Scientist: The target is an ABM domain-containing protein: MTVPVVAIFVSKPGKEETLEQLFRGVIEKTHAEEGCIIYQLNRDSENPRRFVWTEEWESRDLLQKHLQSAHIIHLFSELPKYIETSDVMVLDKLAGGQAK

The starting antibody Fv, numbered sequentially along its heavy (H:) and light (L:) chains, is: VH: QVQLVQSGAEVKKPGASVKVSCKASGYGNRLDYMHWVRQAPGQGLEWMGYIDLLNGKAKYNEKFKGKATMTSDTSASTAYMELSSLRSDDTAVYYCARSLIWLGAFDYWGQGTTVTVSS VL: DIVMTQSPSTLSASVGDRVTITCKASQSISDNLAWYQQKPGKAPKLLISDASNLQSGVPSRFSGSGSGTEFTLTISSLQPDDFATYFCQQHSSLPYTFGQGTKLEIK

This is the structural model for those sequences.
Amino acid sequence: MTVPVVAIFVSKPGKEETLEQLFRGVIEKTHAEEGCIIYQLNRDSENPRRFVWTEEWESRDLLQKHLQSAHIIHLFSELPKYIETSDVMVLDKLAGGQAK
Amino acid sequence: QVQLVQSGAEVKKPGASVKVSCKASGYGNRLDYMHWVRQAPGQGLEWMGYIDLLNGKAKYNEKFKGKATMTSDTSASTAYMELSSLRSDDTAVYYCARSLIWLGAFDYWGQGTTVTVSS
Amino acid sequence: DIVMTQSPSTLSASVGDRVTITCKASQSISDNLAWYQQKPGKAPKLLISDASNLQSGVPSRFSGSGSGTEFTLTISSLQPDDFATYFCQQHSSLPYTFGQGTKLEIK
């Protein structure tokens, strides 16, 4: 069963653009990883400081490997400078999926 | 917000074992470690180890290998620490504490569980 | 293991004072240093991570500084609520280790 992830990050005031650029910097490398199904950066249309990742991974083991990758370790070393809050959920898939 | 609620105080005799629970509630974060920290009466804080809540693997302070066993039950949002072969010098308050995987500091703490070991 | 040494062990001060607590590491920990406040019968509370990163909801009179092996926690104007024991903790390498604590008492 694949693993959905939702990760919510709110930037510190005035750090929105820098945080976005840091996040954009990991997308291409993450798409190339084994087990990456969906890796999508979104922003709350009503709050320019709120970023939302919507992700899907083939397994928890491959998600764990992603979290230990060099590009994600570097991103994590920078996060405390730019984020005000975070909320990361690793989910169990219940129902739904891609429409046909 | 995250809350960590621990099981109640325990009084044990030497040689017994005890299992302390730590239930997480509020929003769930799954990219975190659950740490265990002890504080003997009138003493400072001592890190015992953590369990990685994503993969269930524990890492121990060498001092507590063989004494402590850390497990988790994701269906119950609960971490456990079992102390075996209790001695009087295991008398302490035992805390669970959370860290995010990108933050090495402990941002949420349980209320502590007092374990008393006496004859 | 990285040994964390705090000074002083006990500090007596009055409301309104500026107080400073020092923490020394036995080897470089870069900025991987946290400060905690603990009141009697309560769990520790995180004040500062990464040497100087003030946690949300912590009063701005608290600040941290330092890198490498020497770090300070400063309270710019002491308030009655600040009487507690303070611990530093390194989060650079396992096993994580704490300083022995500094008890801040009202004078």

Colleague: Every structure and effect on binding here is computed, not measured.

Scientist: What is the net effect of H:Y27H?

Colleague: Essentially none is predicted, so the starting design remains the parent. H:Tyr27, in CDR-H1, only grazes target Asp87. Histidine lies against that aspartate and hydrogen-bonds to it, but the bond may do little more than replace one with water.

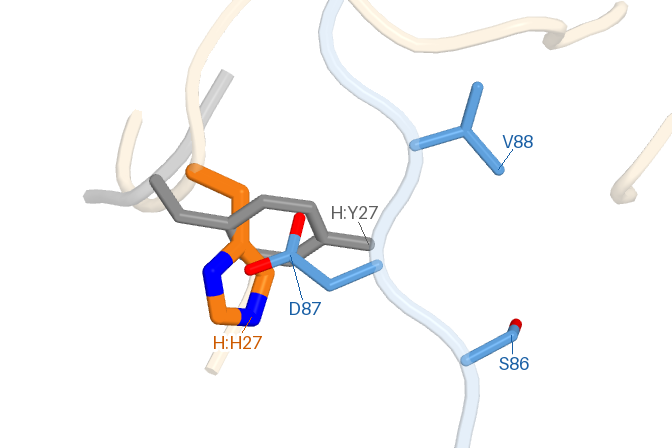
H:Y27H beside target Ser86, Asp87 and Val88, with the old side chain gray, the new one orange and target residues blue. The close-ups each come from a single predicted structure, whose polar contacts are dashed; only those that persist from model to model count as bonds in the text.

Scientist: What consequence does H:N55S have?

Colleague: Predicted binding is about the same, and the parent stays. H:Asn55 in CDR-H2 brushes target Gln64, while the shorter serine makes no lasting contact. That touch seems to contribute little in this parent.

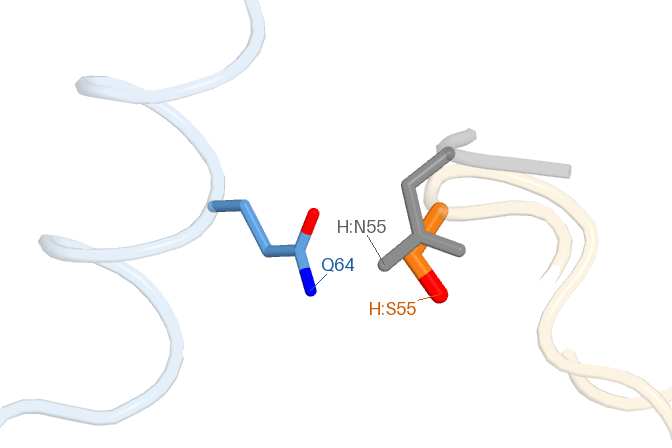
H:N55S with target Gln64.

Scientist: Should H:L31Y go into affinity maturation?

Colleague: No; it is predicted to undermine binding severely. H:Leu31 in CDR-H1 rests against target Leu67, Val88 and Val90, and the tyrosine design cannot be placed reliably. One possibility is that this greasy patch offers no partner for a buried hydroxyl.

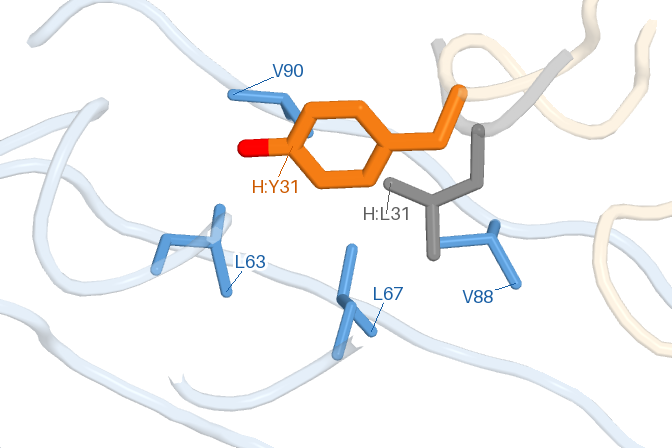
H:L31Y among target Leu63, Leu67, Val88 and Val90.

Scientist: Would H:R30V + H:L54E outcompete the parent?

Colleague: No, it is expected to lose badly. H:Arg30 makes a main-chain hydrogen bond with Val88 on a target strand and touches Val90. H:Leu54 lies against target Arg60, Leu63, Gln64 and Val90. The new design has no dependable pose. Putting a charge beside hydrophobic residues could be costly even with an arginine nearby, but either mutation may be responsible.

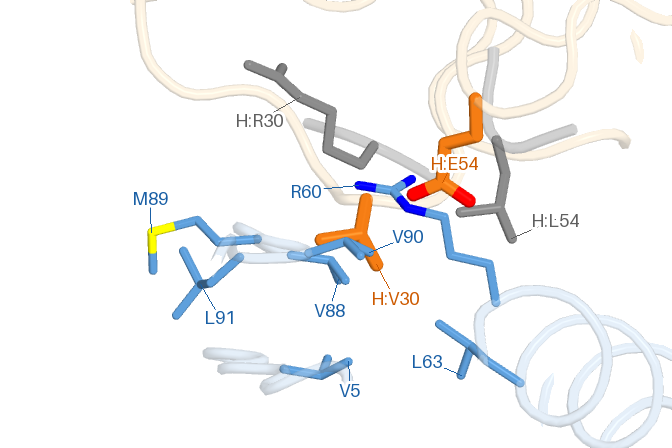
H:R30V + H:L54E laid onto the parent's pose, near target Arg60, Leu63, Val88 and Val90.

Scientist: What is the net effect of H:L54F + H:W102H?

Colleague: A large predicted loss. H:Trp102 in CDR-H3 spans target Phe9, Phe76, Leu79, Ser86 and Val88, a mostly hydrophobic site formed by helix and strands. Smaller, more polar histidine probably fills it poorly, and phenylalanine might crowd H:Leu54's spot. The new contacts are uncertain, and the two effects cannot be separated.

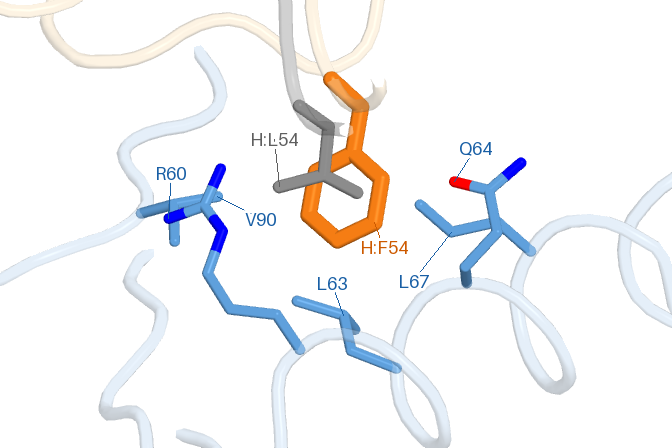
H:L54F with target Arg60, Leu63, Gln64, Leu67 and Val90.

Scientist: What does H:R30N do to binding?

Colleague: Modelled binding becomes much weaker, with no clear docking arrangement. The contacts don't fully explain this, since asparagine could make the same backbone bond to target Val88. Arginine's long side chain may matter for covering target Val90 or for shaping the loop.

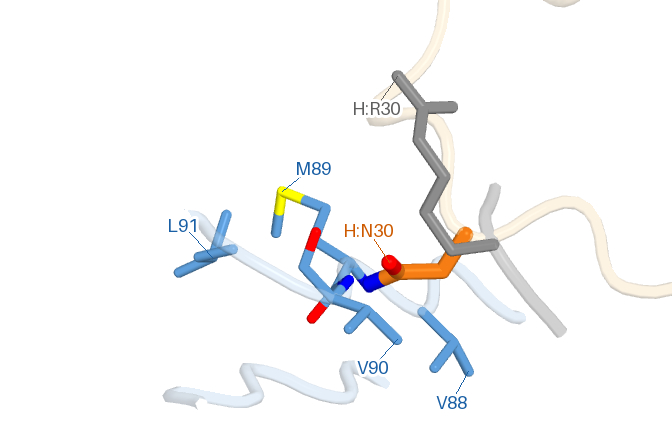
H:R30N overlaid on the parent's pose, alongside target Val88, Met89, Val90 and Leu91.

Scientist: Should H:N29S + H:I101F be taken forward?

Colleague: No; the pair sharply reduces predicted binding. In the parent, H:Asn29 touches target Val88, and H:Ile101 in CDR-H3 meets the target's helical residues Leu67 and Phe76. One side chain shrinks and the other becomes aromatic, but without a trustworthy pose or separate designs, neither can be blamed.

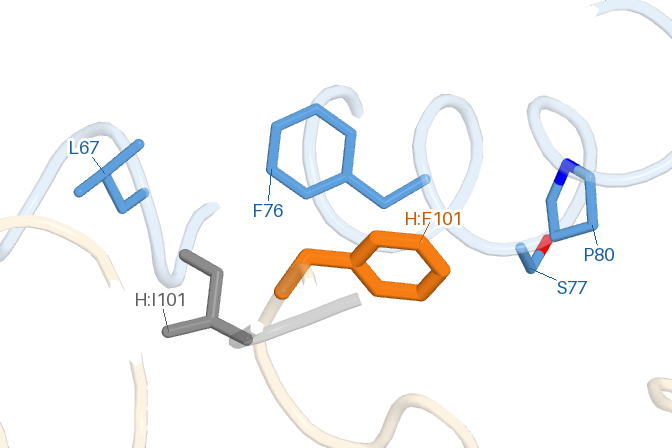
H:I101F near target Leu67, Phe76, Ser77 and Pro80.

Scientist: Would H:D52E + H:N55P beat the parent to the target?

Colleague: No, it is predicted to lose. Both original CDR-H2 residues only skim target Gln64, so lost contact is an unlikely explanation. The new placement is unresolved; proline's constrained backbone or the longer glutamate may disturb the loop.

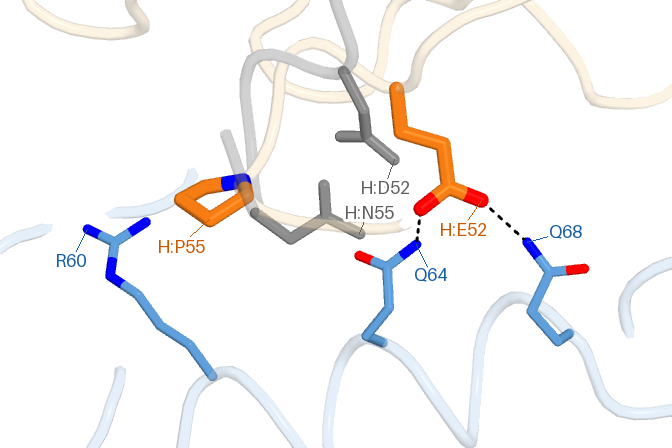
H:D52E + H:N55P with target Arg60, Gln64 and Gln68.

Scientist: What is the net result of H:N55T + H:W102I?

Colleague: A large loss in computed binding, and no settled pose. Since serine is tolerated at H:55, suspicion falls on replacing H:Trp102. Isoleucine is hydrophobic too, but probably cannot stretch from target Phe9 to Phe76 and Val88 as the broad indole does.

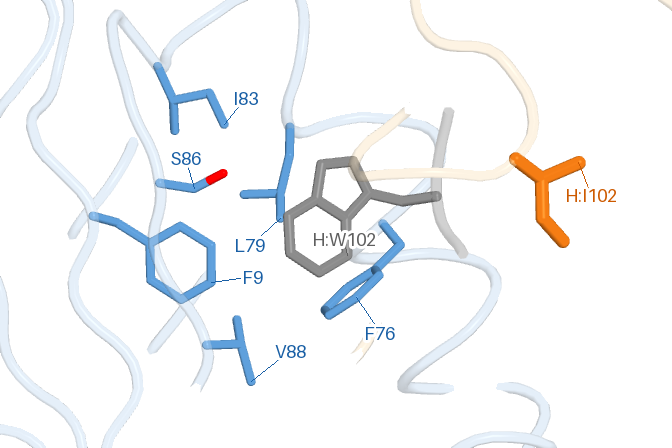
H:W102I among target Phe9, Phe76, Leu79, Ile83, Ser86 and Val88.

Scientist: What consequence does L:N32K have?

Colleague: Predicted binding becomes stronger, and this design is the new parent. L:Asn32 in CDR-L1 has no stable contact, whereas lysine hydrogen-bonds to the backbone of target Ser77. Its extra length presumably lets the amine reach a helix carbonyl. L:Asp50 also comes to rest against target Pro80.

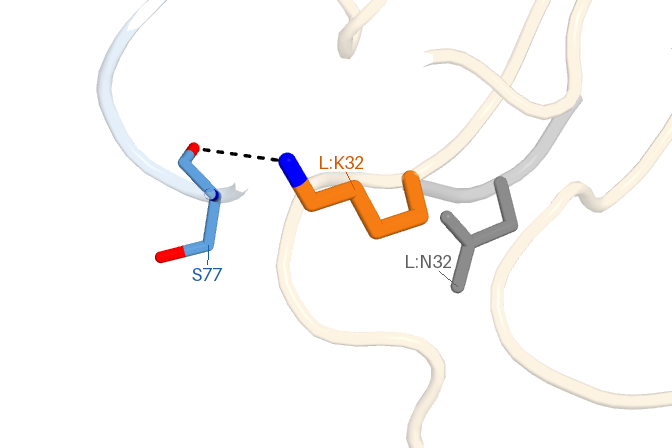
L:N32K with target Ser77.

Scientist: Does H:N29S + L:N53S belong in affinity maturation?

Colleague: No; it is expected to damage binding greatly. In this parent, H:Asn29 lies against target Val90 and bonds to its backbone through both main chain and side chain. L:Asn53 in CDR-L2 hydrogen-bonds to target Lys12 and the Pro80 backbone. Serine may be too short at either site, though the design gives no reliable geometry to check.

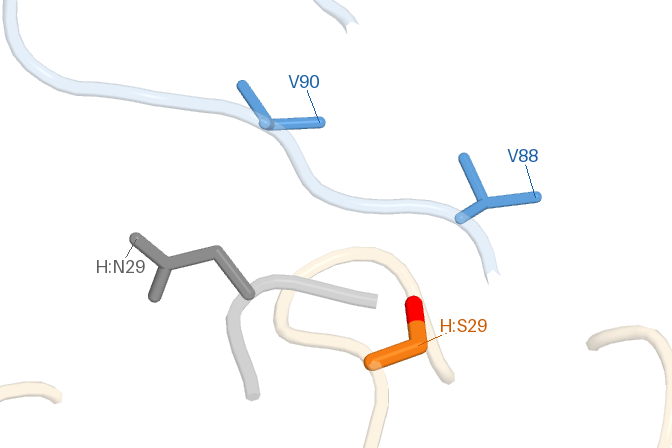
H:N29S superimposed on the parent's pose, beside target Val88 and Val90.

Scientist: Would H:N29I outcompete the parent?

Colleague: No, the prediction is that it would lose. The hydrogen bonds and packing with target Val90 disappear, leaving a glancing contact with Val88. Although those neighbours are hydrophobic, this position seems to need a polar group that can engage the strand.

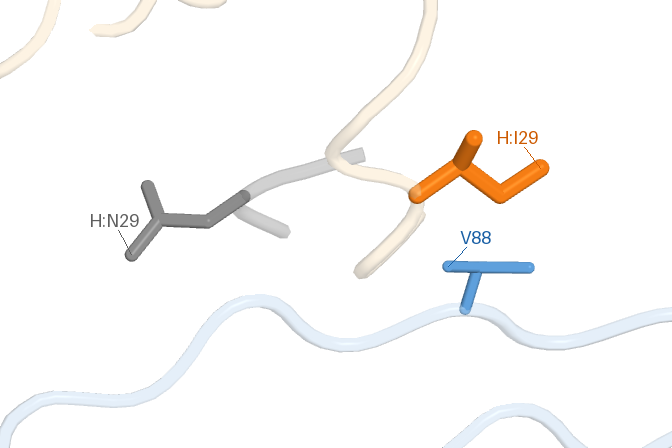
H:N29I near target Val88, with the parent laid onto the new pose.

Scientist: What is the net effect of H:I101Y + H:W102Y?

Colleague: A steep predicted loss. The parent's H:Ile101 contacts target Leu67 and Phe76, while H:Trp102 fills its usual site and now also reaches target Ile83. Where the two tyrosines would sit is unclear. Both change shape and add a hydroxyl on a hydrophobic surface, so this design alone cannot tell us which matters.

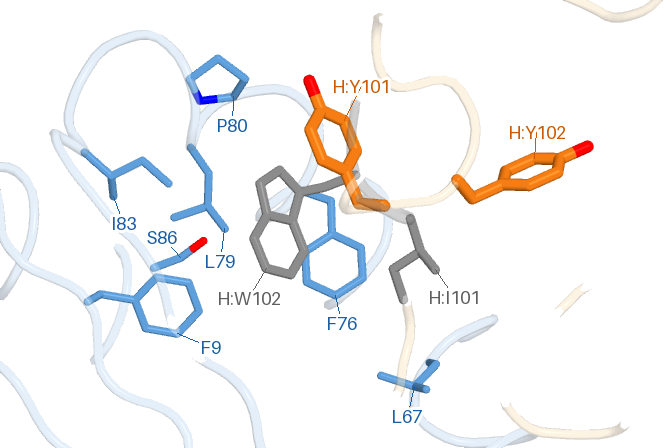
H:I101Y + H:W102Y laid onto the parent's pose, among target Phe9, Leu67, Phe76, Leu79 and Ile83.

Scientist: What does H:I101Y do alone?

Colleague: Predicted binding becomes much stronger, making this the parent. Tyrosine keeps the same target partners, Leu67 and Phe76, and its ring may cover them more fully. H:Asn29 also gains a hydrogen bond to target Ser86. That points to H:W102Y as the harmful mutation in the previous pair, at least beside H:Tyr101.

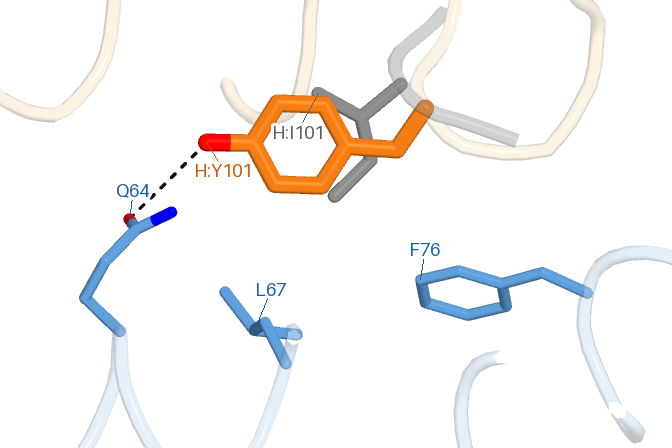
H:I101Y with target Gln64, Leu67 and Phe76.

Scientist: Should H:R30L + H:L31V be carried forward?

Colleague: No; modelled binding falls a long way. Leucine still touches target Val90 and removes a positive charge near target Arg60, and valine still meets target Leu67 and Val88. However, the backbone bond from H:30 to target Val88 is lost, as are H:Asn29's bond to target Ser86 and H:Trp102's contact with target Ile83. The pair may shift how the loops sit, outweighing any relief from repulsion.

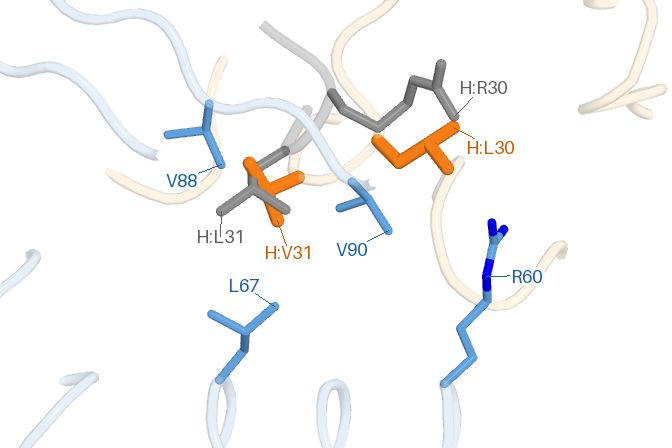
H:R30L + H:L31V near target Arg60, Leu67, Val88 and Val90.

Scientist: Would H:L31F + L:S52D outcompete the parent?

Colleague: Yes, it is predicted to, and both mutations are kept. H:Phe31 retains target Leu67 and Val88 and adds Leu63 and Val90. Position L:52 has no persistent contact before or after, so phenylalanine is the likelier contributor, though no design isolates it. The contrast with H:L31Y suggests the patch accepts a ring but not its hydroxyl, with the caveat that the parents differ.

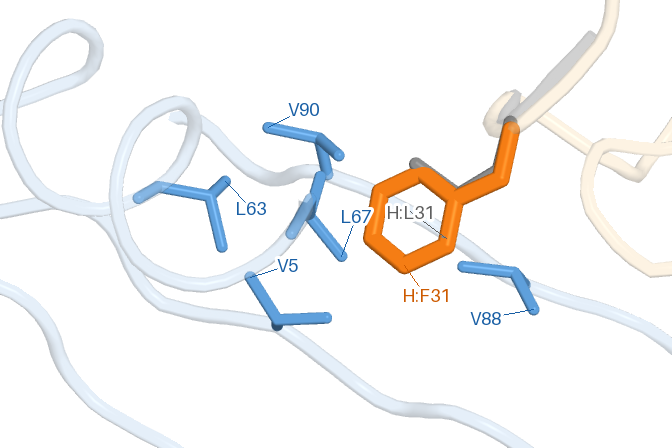
H:L31F among target Val5, Leu63, Leu67, Val88 and Val90.

Scientist: Which design is best overall?

Colleague: The one carrying H:L31F + H:I101Y + L:N32K + L:S52D. Its interface is confidently modelled, and it is predicted to bind far better than the start: VH: QVQLVQSGAEVKKPGASVKVSCKASGYGNRFDYMHWVRQAPGQGLEWMGYIDLLNGKAKYNEKFKGKATMTSDTSASTAYMELSSLRSDDTAVYYCARSLYWLGAFDYWGQGTTVTVSS VL: DIVMTQSPSTLSASVGDRVTITCKASQSISDKLAWYQQKPGKAPKLLISDADNLQSGVPSRFSGSGSGTEFTLTISSLQPDDFATYFCQQHSSLPYTFGQGTKLEIK

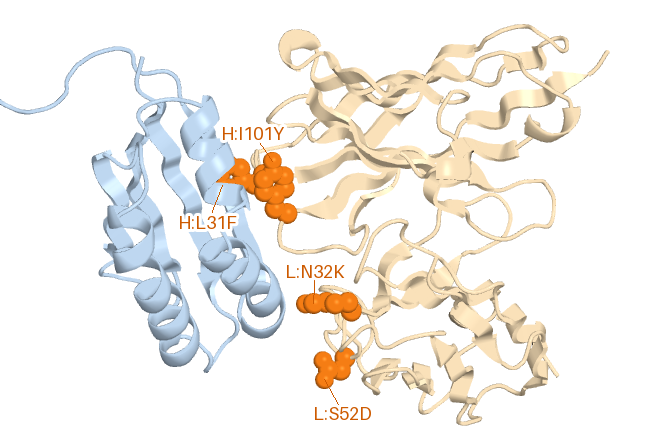
The final complex, with the target pale blue, the binder pale orange and side chains that differ from the start as orange spheres.

Scientist: So what does this target want from a binder?

Colleague: The predictions favor aromatic side chains over its hydrophobic helix-and-strand surface: H:Phe31 on target Leu63, Leu67, Val88 and Val90, H:Tyr101 on Leu67 and Phe76, and H:Trp102 in the site around Phe9, Phe76 and Leu79.

Around that core, they favor hydrogen bonds, often to the target's backbone. H:Asn29 and H:Arg30 hold the target strand at Ser86 and Val88. The long L:Lys32 reaches target Ser77, and L:Asn53 links target Lys12 and Pro80, with L:Asp50 resting on that proline. H:Asn55 ends up bonded to target Gln64, although serine is tolerated there in the starting design.

They disfavor tyrosine at H:31, isoleucine at H:29 and asparagine at H:30. Every design that replaces H:Asn29, H:Arg30, H:Leu54 or H:Trp102 has weaker predicted binding, so those are best left alone, though the evidence for the last two comes only from paired mutations.